Interviewer: The binder covers a helical patch and a neighboring loop on the surface of a CoA-binding protein from Phaeovulum veldkampii.

The target sequence is: MEPNDNILRGALDGAHVVAIVGLSPNPARPSYQVAQFWQGWGARIVPVNPGHAGELILGEQVWPDLAAIPAQTAVDTLDIFRRSEAVPDIVDQALVHLPQLAVIWMQLGIRHPQAAGRARARGLLVIEDRCPKIEAARLWFPGQPPTNYEV

The starting design, a 75-residue minibinder, is: MDLEEVYEELLKKMVMGNIEDAVKLFAKYRKKFNFSKKDVKEFIKFLIRLFGDKEKGKELYEKYFGDDGLDIDFQ

Co-folded model of the target and the binder:
Amino acid sequence: MEPNDNILRGALDGAHVVAIVGLSPNPARPSYQVAQFWQGWGARIVPVNPGHAGELILGEQVWPDLAAIPAQTAVDTLDIFRRSEAVPDIVDQALVHLPQLAVIWMQLGIRHPQAAGRARARGLLVIEDRCPKIEAARLWFPGQPPTNYEV
Amino acid sequence: MDLEEVYEELLKKMVMGNIEDAVKLFAKYRKKFNFSKKDVKEFIKFLIRLFGDKEKGKELYEKYFGDDGLDIDFQ
């Protein structure tokens, strides 16, 4: 089921602590650019990438997996940059280790209906095959015309 | 281009990560559509949020809209 624009606005506005699975340190990669978006949006990012564990990306320590994130971290949003085949394990780990999680984004081209169903059954909002940066830009235009247009 | 077409092109440039091209397009049509100093500030503030790059947004504001004033807080 495709979320409507009000649901998407709520997901974007409610994102305060965003775990990003598959965050690359390469500024040319979409995951890095979306992490920059989340920081500009006012969220704290929590990078997760076993290949870069212990490094800093955008000023934040990289964790090897979701289980390694400190227990008191209140991750409310998960943003997944991994192939669809990896999604079930990531979702299952998120449901175990992130008790405050409310929203899961699966980035463009990433879908897994069965894993999404499990997360939705636990009350989470799951947004498949969508980029939060793109949705934020799209949602801004219909509601934010220049004030002088009608003069 | 009409205003709706300008907004469609702005969205395309922002989606493609072309922040300077988006600013150029907004500036190009500023006079035609009477984008105020407030409109410019709100556009640059949104770009800073969207791309997470306050220094680049400030640089582009100064480059294309510096005549509006250089002491602007983009929080």

How do they meet?

Designer: In the binder's first helix, Y7, L10, L11 and M14 gather around target F141, while V15 meets target I134. In its third helix, F46 lies against target A136, A137 and W140, R49 against W41, L50 against F37, K133 and A137, and F51 against K133. Every structure and outcome here is a computed view of the interface, not a laboratory measurement.

Interviewer: Each step substitutes binder residues in the best design so far. What does F35K+D39E+L50V do?

Designer: It comes out behind in the prediction, with no reliable placement on the target. Loop residue F35 and third-helix D39 have no steady contacts to lose, whereas valine shortens the well-packed L50. Any of the three could contribute.

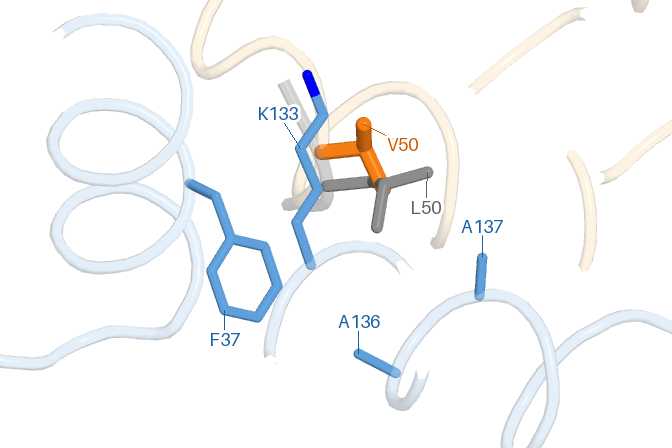
L50V beside target F37, K133, A136 and A137, with the old side chain gray, the new one orange and target residues blue. These views use one predicted model apiece and draw its polar contacts as dashes; the description keeps to bonds found in a majority of the models.

Interviewer: And L11W+F46W+L50V?

Designer: The calculation disfavors it, and the pose is uncertain. L11 originally touches target A137, R138 and F141. Tryptophans there and at 46 may crowd the interface, but their effects are mixed with the valine's.

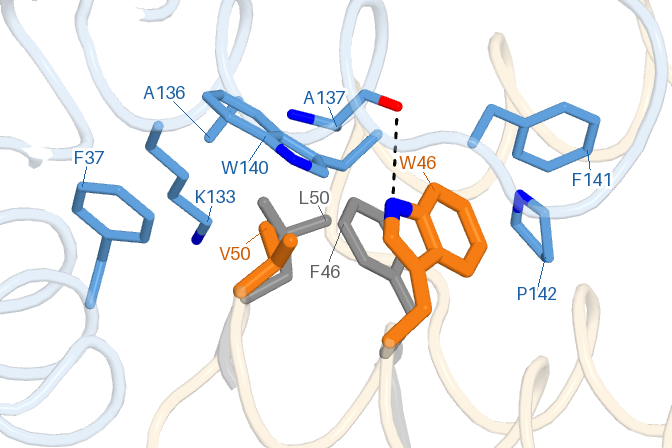
F46W+L50V near target F37, A137, W140 and F141.

Interviewer: What about M14V+F33Y+R49D?

Designer: That is expected to hurt, and no dependable pose emerges. F33, in the second helix, has no steady target contact. Valine and aspartate may be too short to reach target F141 and W41 as M14 and R49 do.

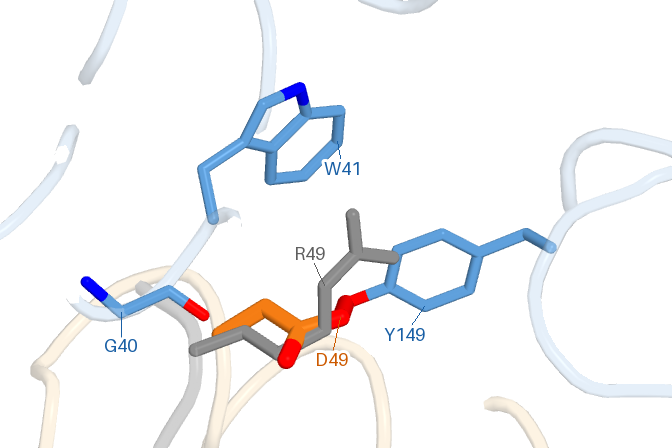
R49D near target G40, W41 and Y149.

Interviewer: How does M14I+F51S+G52S fare?

Designer: It falls behind in the prediction, its placement unresolved. It reshapes a contact with target F141, removes the ring against K133, and replaces a flexible loop glycine that grazes target Q36 and G40. The causes cannot be separated.

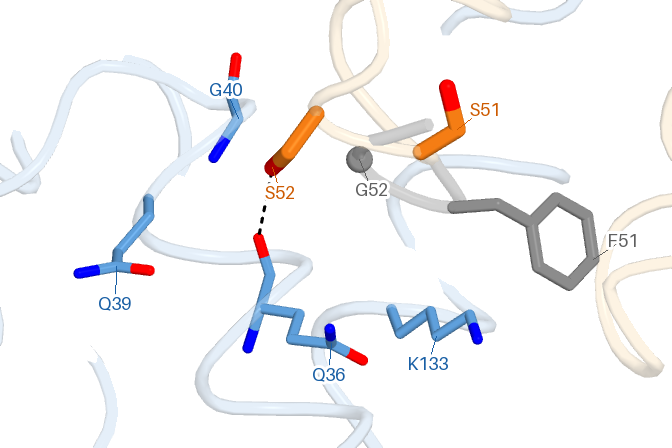
F51S+G52S near target Q36, Q39, G40 and K133.

Interviewer: And Y7F+L50Q+F51W?

Designer: This is expected to be a weaker binder, again without a trustworthy pose. Position 7 loses its hydroxyl, 51 grows, and 50 brings a polar amide to a largely nonpolar patch, which is one plausible cost.

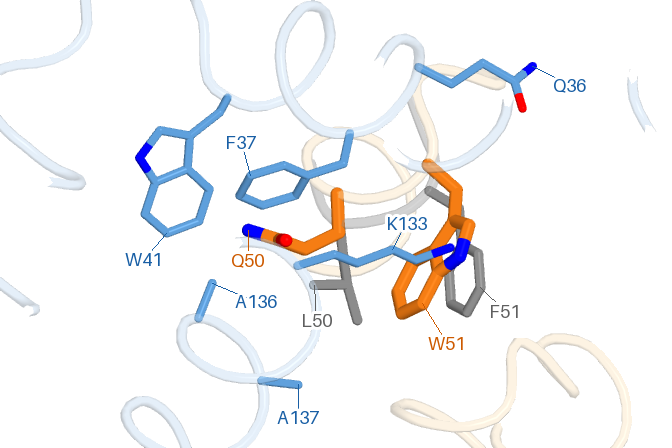
L50Q+F51W laid onto the earlier pose, near target F37, W41, K133 and A137.

Interviewer: What happens with Y7L?

Designer: The prediction is about level. Leucine could replace some of the ring's packing against target F141, but the pose is too uncertain to tell. The starting design stays.

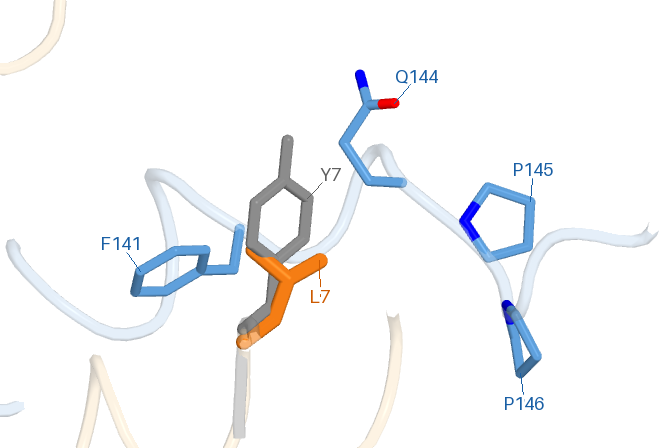
Y7L near target F141, Q144, P145 and P146.

Interviewer: And F51S alone?

Designer: The calculation has no clear preference, so it is not kept. Serine gives up target K133 and only brushes Q36, while the binder shifts and its F46 gains target P142, perhaps compensating.

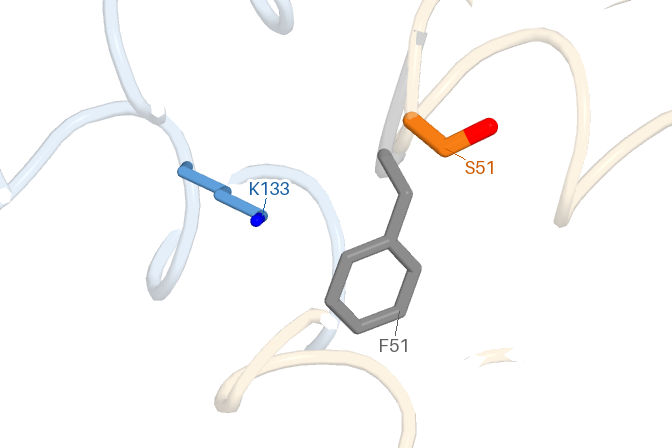
F51S beside target K133.

Interviewer: What about S36A+F46Y+F51L?

Designer: It is disfavored by the calculation, with no settled pose. Loop residue S36 has no steady contact. A hydroxyl at 46 might suit the nonpolar surface around target A137 and W140 poorly, though nothing isolates it.

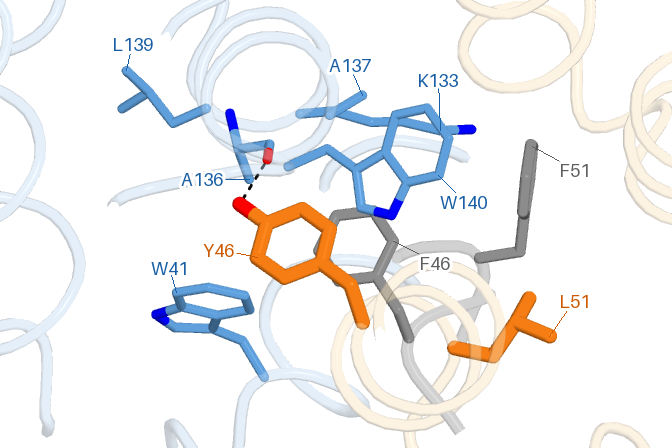
F46Y+F51L near target K133, A136, A137 and W140.

Interviewer: How does L10T do?

Designer: It is expected to hurt. L10 rests on target F141, and with threonine the placement becomes unreliable. A shorter, more polar side chain probably covers that ring less well, and threonine is also less suited to a helix.

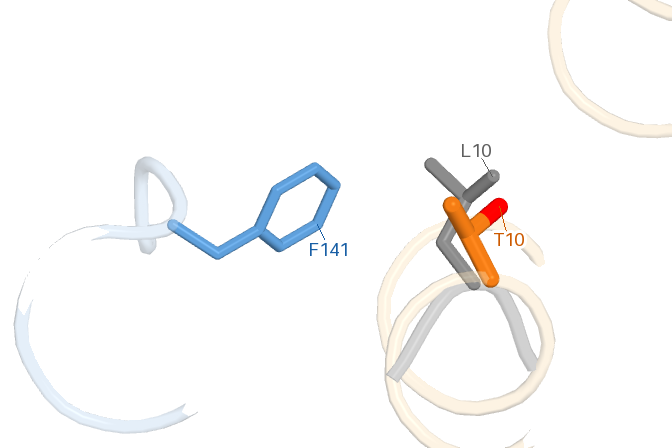
L10T beside target F141.

Interviewer: And L50V by itself?

Designer: It comes out behind in the prediction, and the pose is doubtful. Leucine's reach toward target F37, K133 and A137 seems to matter, since valine is also hydrophobic but shorter. This could account for part of the earlier losses involving L50V.

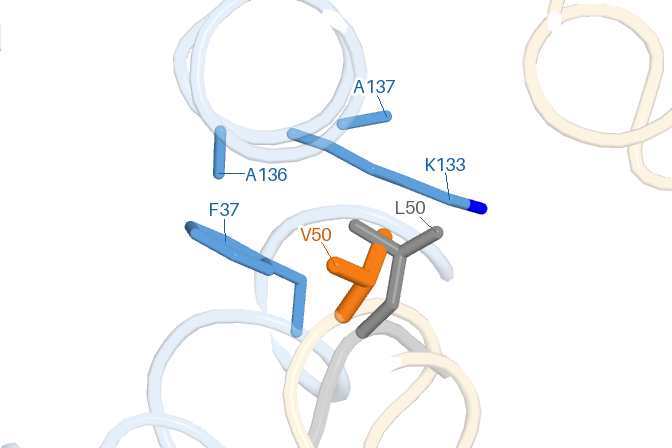
L50V among target F37, K133, A136 and A137.

Interviewer: What does M14L+G17N+D39Y bring?

Designer: The calculation favors it, making it the best design so far. L14 keeps the contact with target F141. Positions 17 and 39 previously had no steady partners. Now N17, in a loop, hydrogen-bonds to target Q33 and K133, while Y39 packs along target P142, G143 and P145 and hydrogen-bonds to the backbone of P142 and G143. The pose shifts, adding target P142 to F46's contacts and A136 to L50's. The credit belongs to the set.

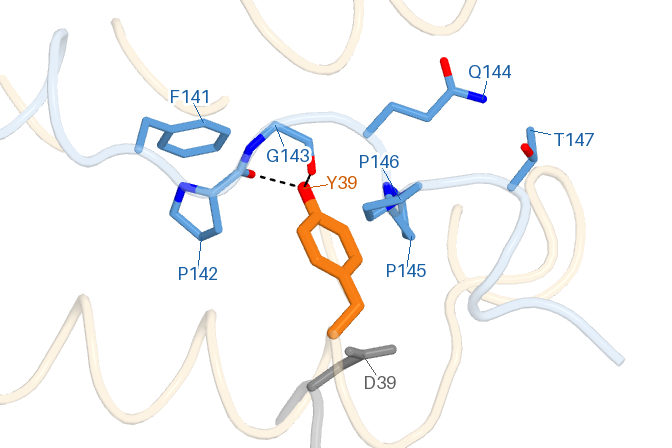
D39Y along the target stretch from F141 to T147.

Interviewer: From there, what about Y39F?

Designer: A weaker binder is expected, with no convincing pose. Only the hydroxyl is removed, which suggests that tyrosine's hydrogen bonding to the target loop matters beyond the ring's packing.

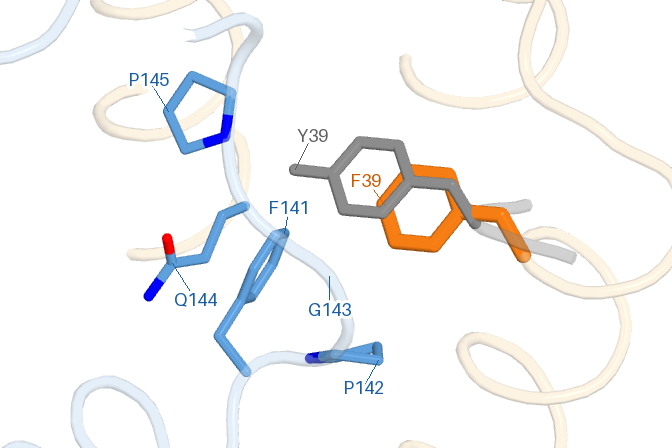
Y39F near target F141, P142, G143, Q144 and P145.

Interviewer: And N18K?

Designer: It comes out far ahead in the prediction and is carried forward. Neither asparagine nor lysine at this loop position steadily touches the target. Elsewhere, binder Y7 gains packing against target G143 and a hydrogen bond to the Q144 backbone. The effect looks indirect, and the contacts do not reveal how it arises.

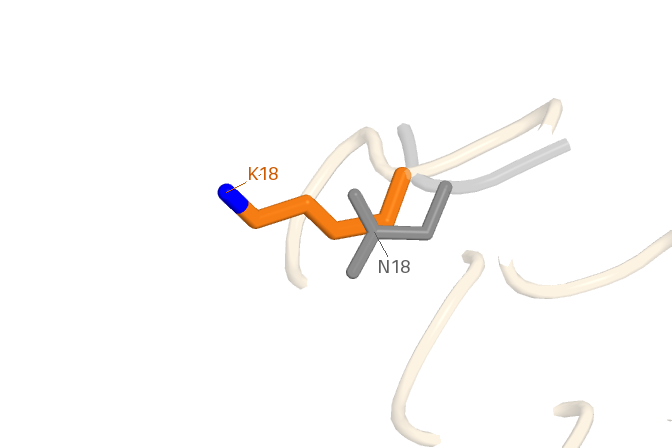
N18K, with no target residue close enough to draw.

Interviewer: How does L47A fare?

Designer: The calculation disfavors it. Neither side chain has a steady target contact, yet N17 loses its bond to target Q33, Y39 loses P145, and F51 loses K133. Leucine may brace the third helix from within the binder.

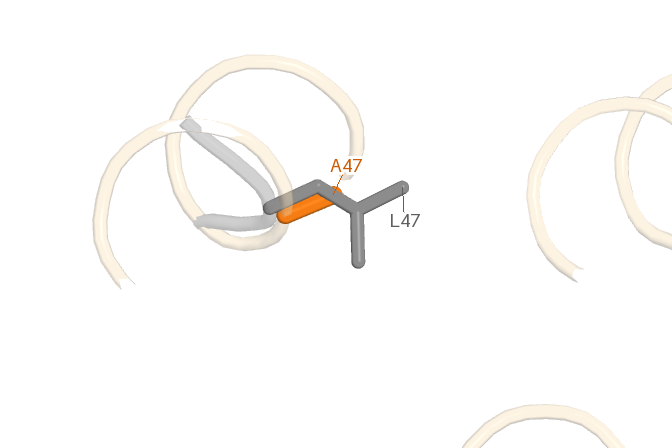
L47A, with no target residue near enough to show.

Interviewer: What about Y7L+V15I+K38E?

Designer: The expected binding is about unchanged, so it is not adopted. L7 still touches target F141 and G143 but cannot make tyrosine's hydrogen bond to Q144. I15 keeps target I134, and position 38, in the third helix, still has no steady contact. Binder L11 gains target F141 and E42 gains P142, while F43 loses F141. These changes may roughly cancel.

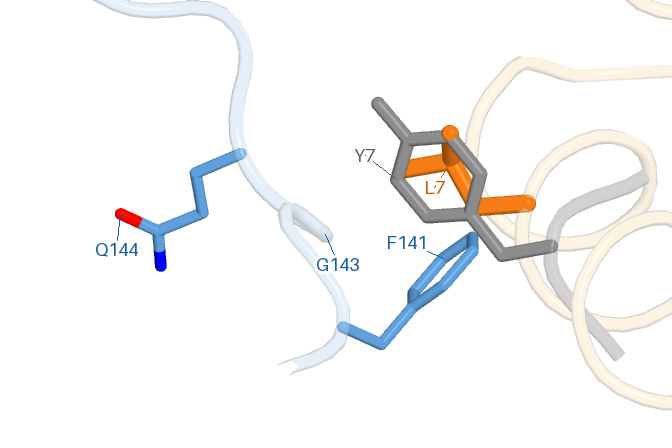
Y7L near target F141, G143 and Q144.

Interviewer: And F35E?

Designer: It is expected to hurt badly, leaving no reliable pose. F35 only grazes target Q144, too little to explain this. Perhaps the ring supports the binder's own fold, where a charge would be a poor replacement.

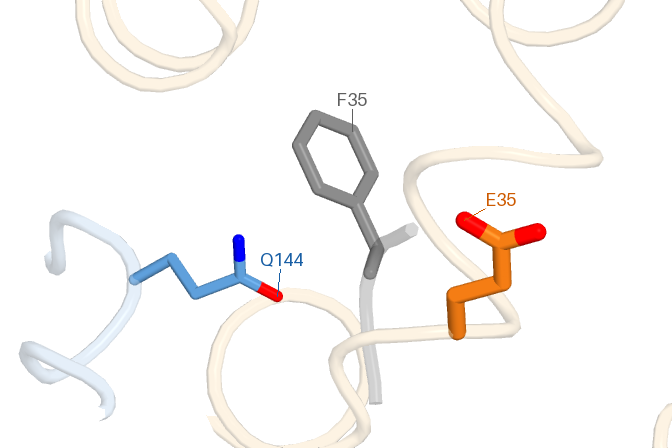
F35E laid onto the earlier pose, beside target Q144.

Interviewer: What does Y7L alone do in this design?

Designer: It comes out far behind in the prediction. Leucine keeps target F141 but loses G143 and the Q144 hydrogen bond, and N17's bond to target Q33 goes too. The substitution is about neutral in the starting design, where Y7 lacks those extra contacts, so their loss is a likely cause. V15I, K38E or both apparently offset it in the combined step.

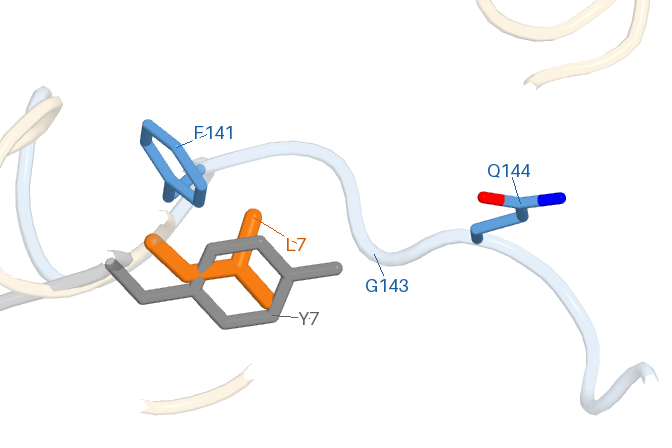
Y7L beside target F141, G143 and Q144.

Interviewer: Which design is best overall?

Designer: The one carrying M14L+G17N+N18K+D39Y, which is expected to be a far stronger binder than the start and has a confidently modelled interface.

Its sequence is: MDLEEVYEELLKKLVMNKIEDAVKLFAKYRKKFNFSKKYVKEFIKFLIRLFGDKEKGKELYEKYFGDDGLDIDFQ

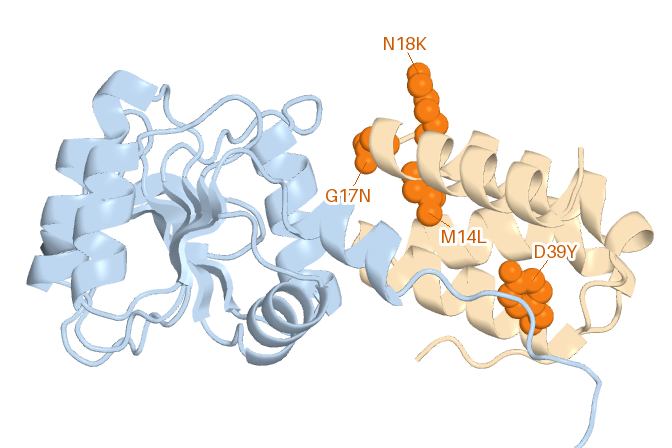
The whole final complex, with the target pale blue, the binder pale orange and the changed side chains as orange spheres.

Interviewer: So what does this target want from a binder?

Designer: The predictions favor hydrophobic cover for target F141, supplied by binder Y7, L10, L14, F43 and F46. Along the target's helices, they favor nonpolar side chains at binder 11, 15, 46 and 50, with leucine's reach at 50. Binder R49 lies against target W41, and F51 against K133, though that ring seems dispensable in the starting design.

Around this core, they favor tyrosines at 7 and 39, which both pack against the target loop and hydrogen-bond to its backbone. Asparagine at 17 bonds to target Q33 and K133, though its contribution is never isolated. Away from the main contacts, they favor K18, L47 and F35. The things to avoid are shortening L10, L47 or L50, putting glutamate at 35, and stripping either tyrosine of its hydrogen bond without compensation.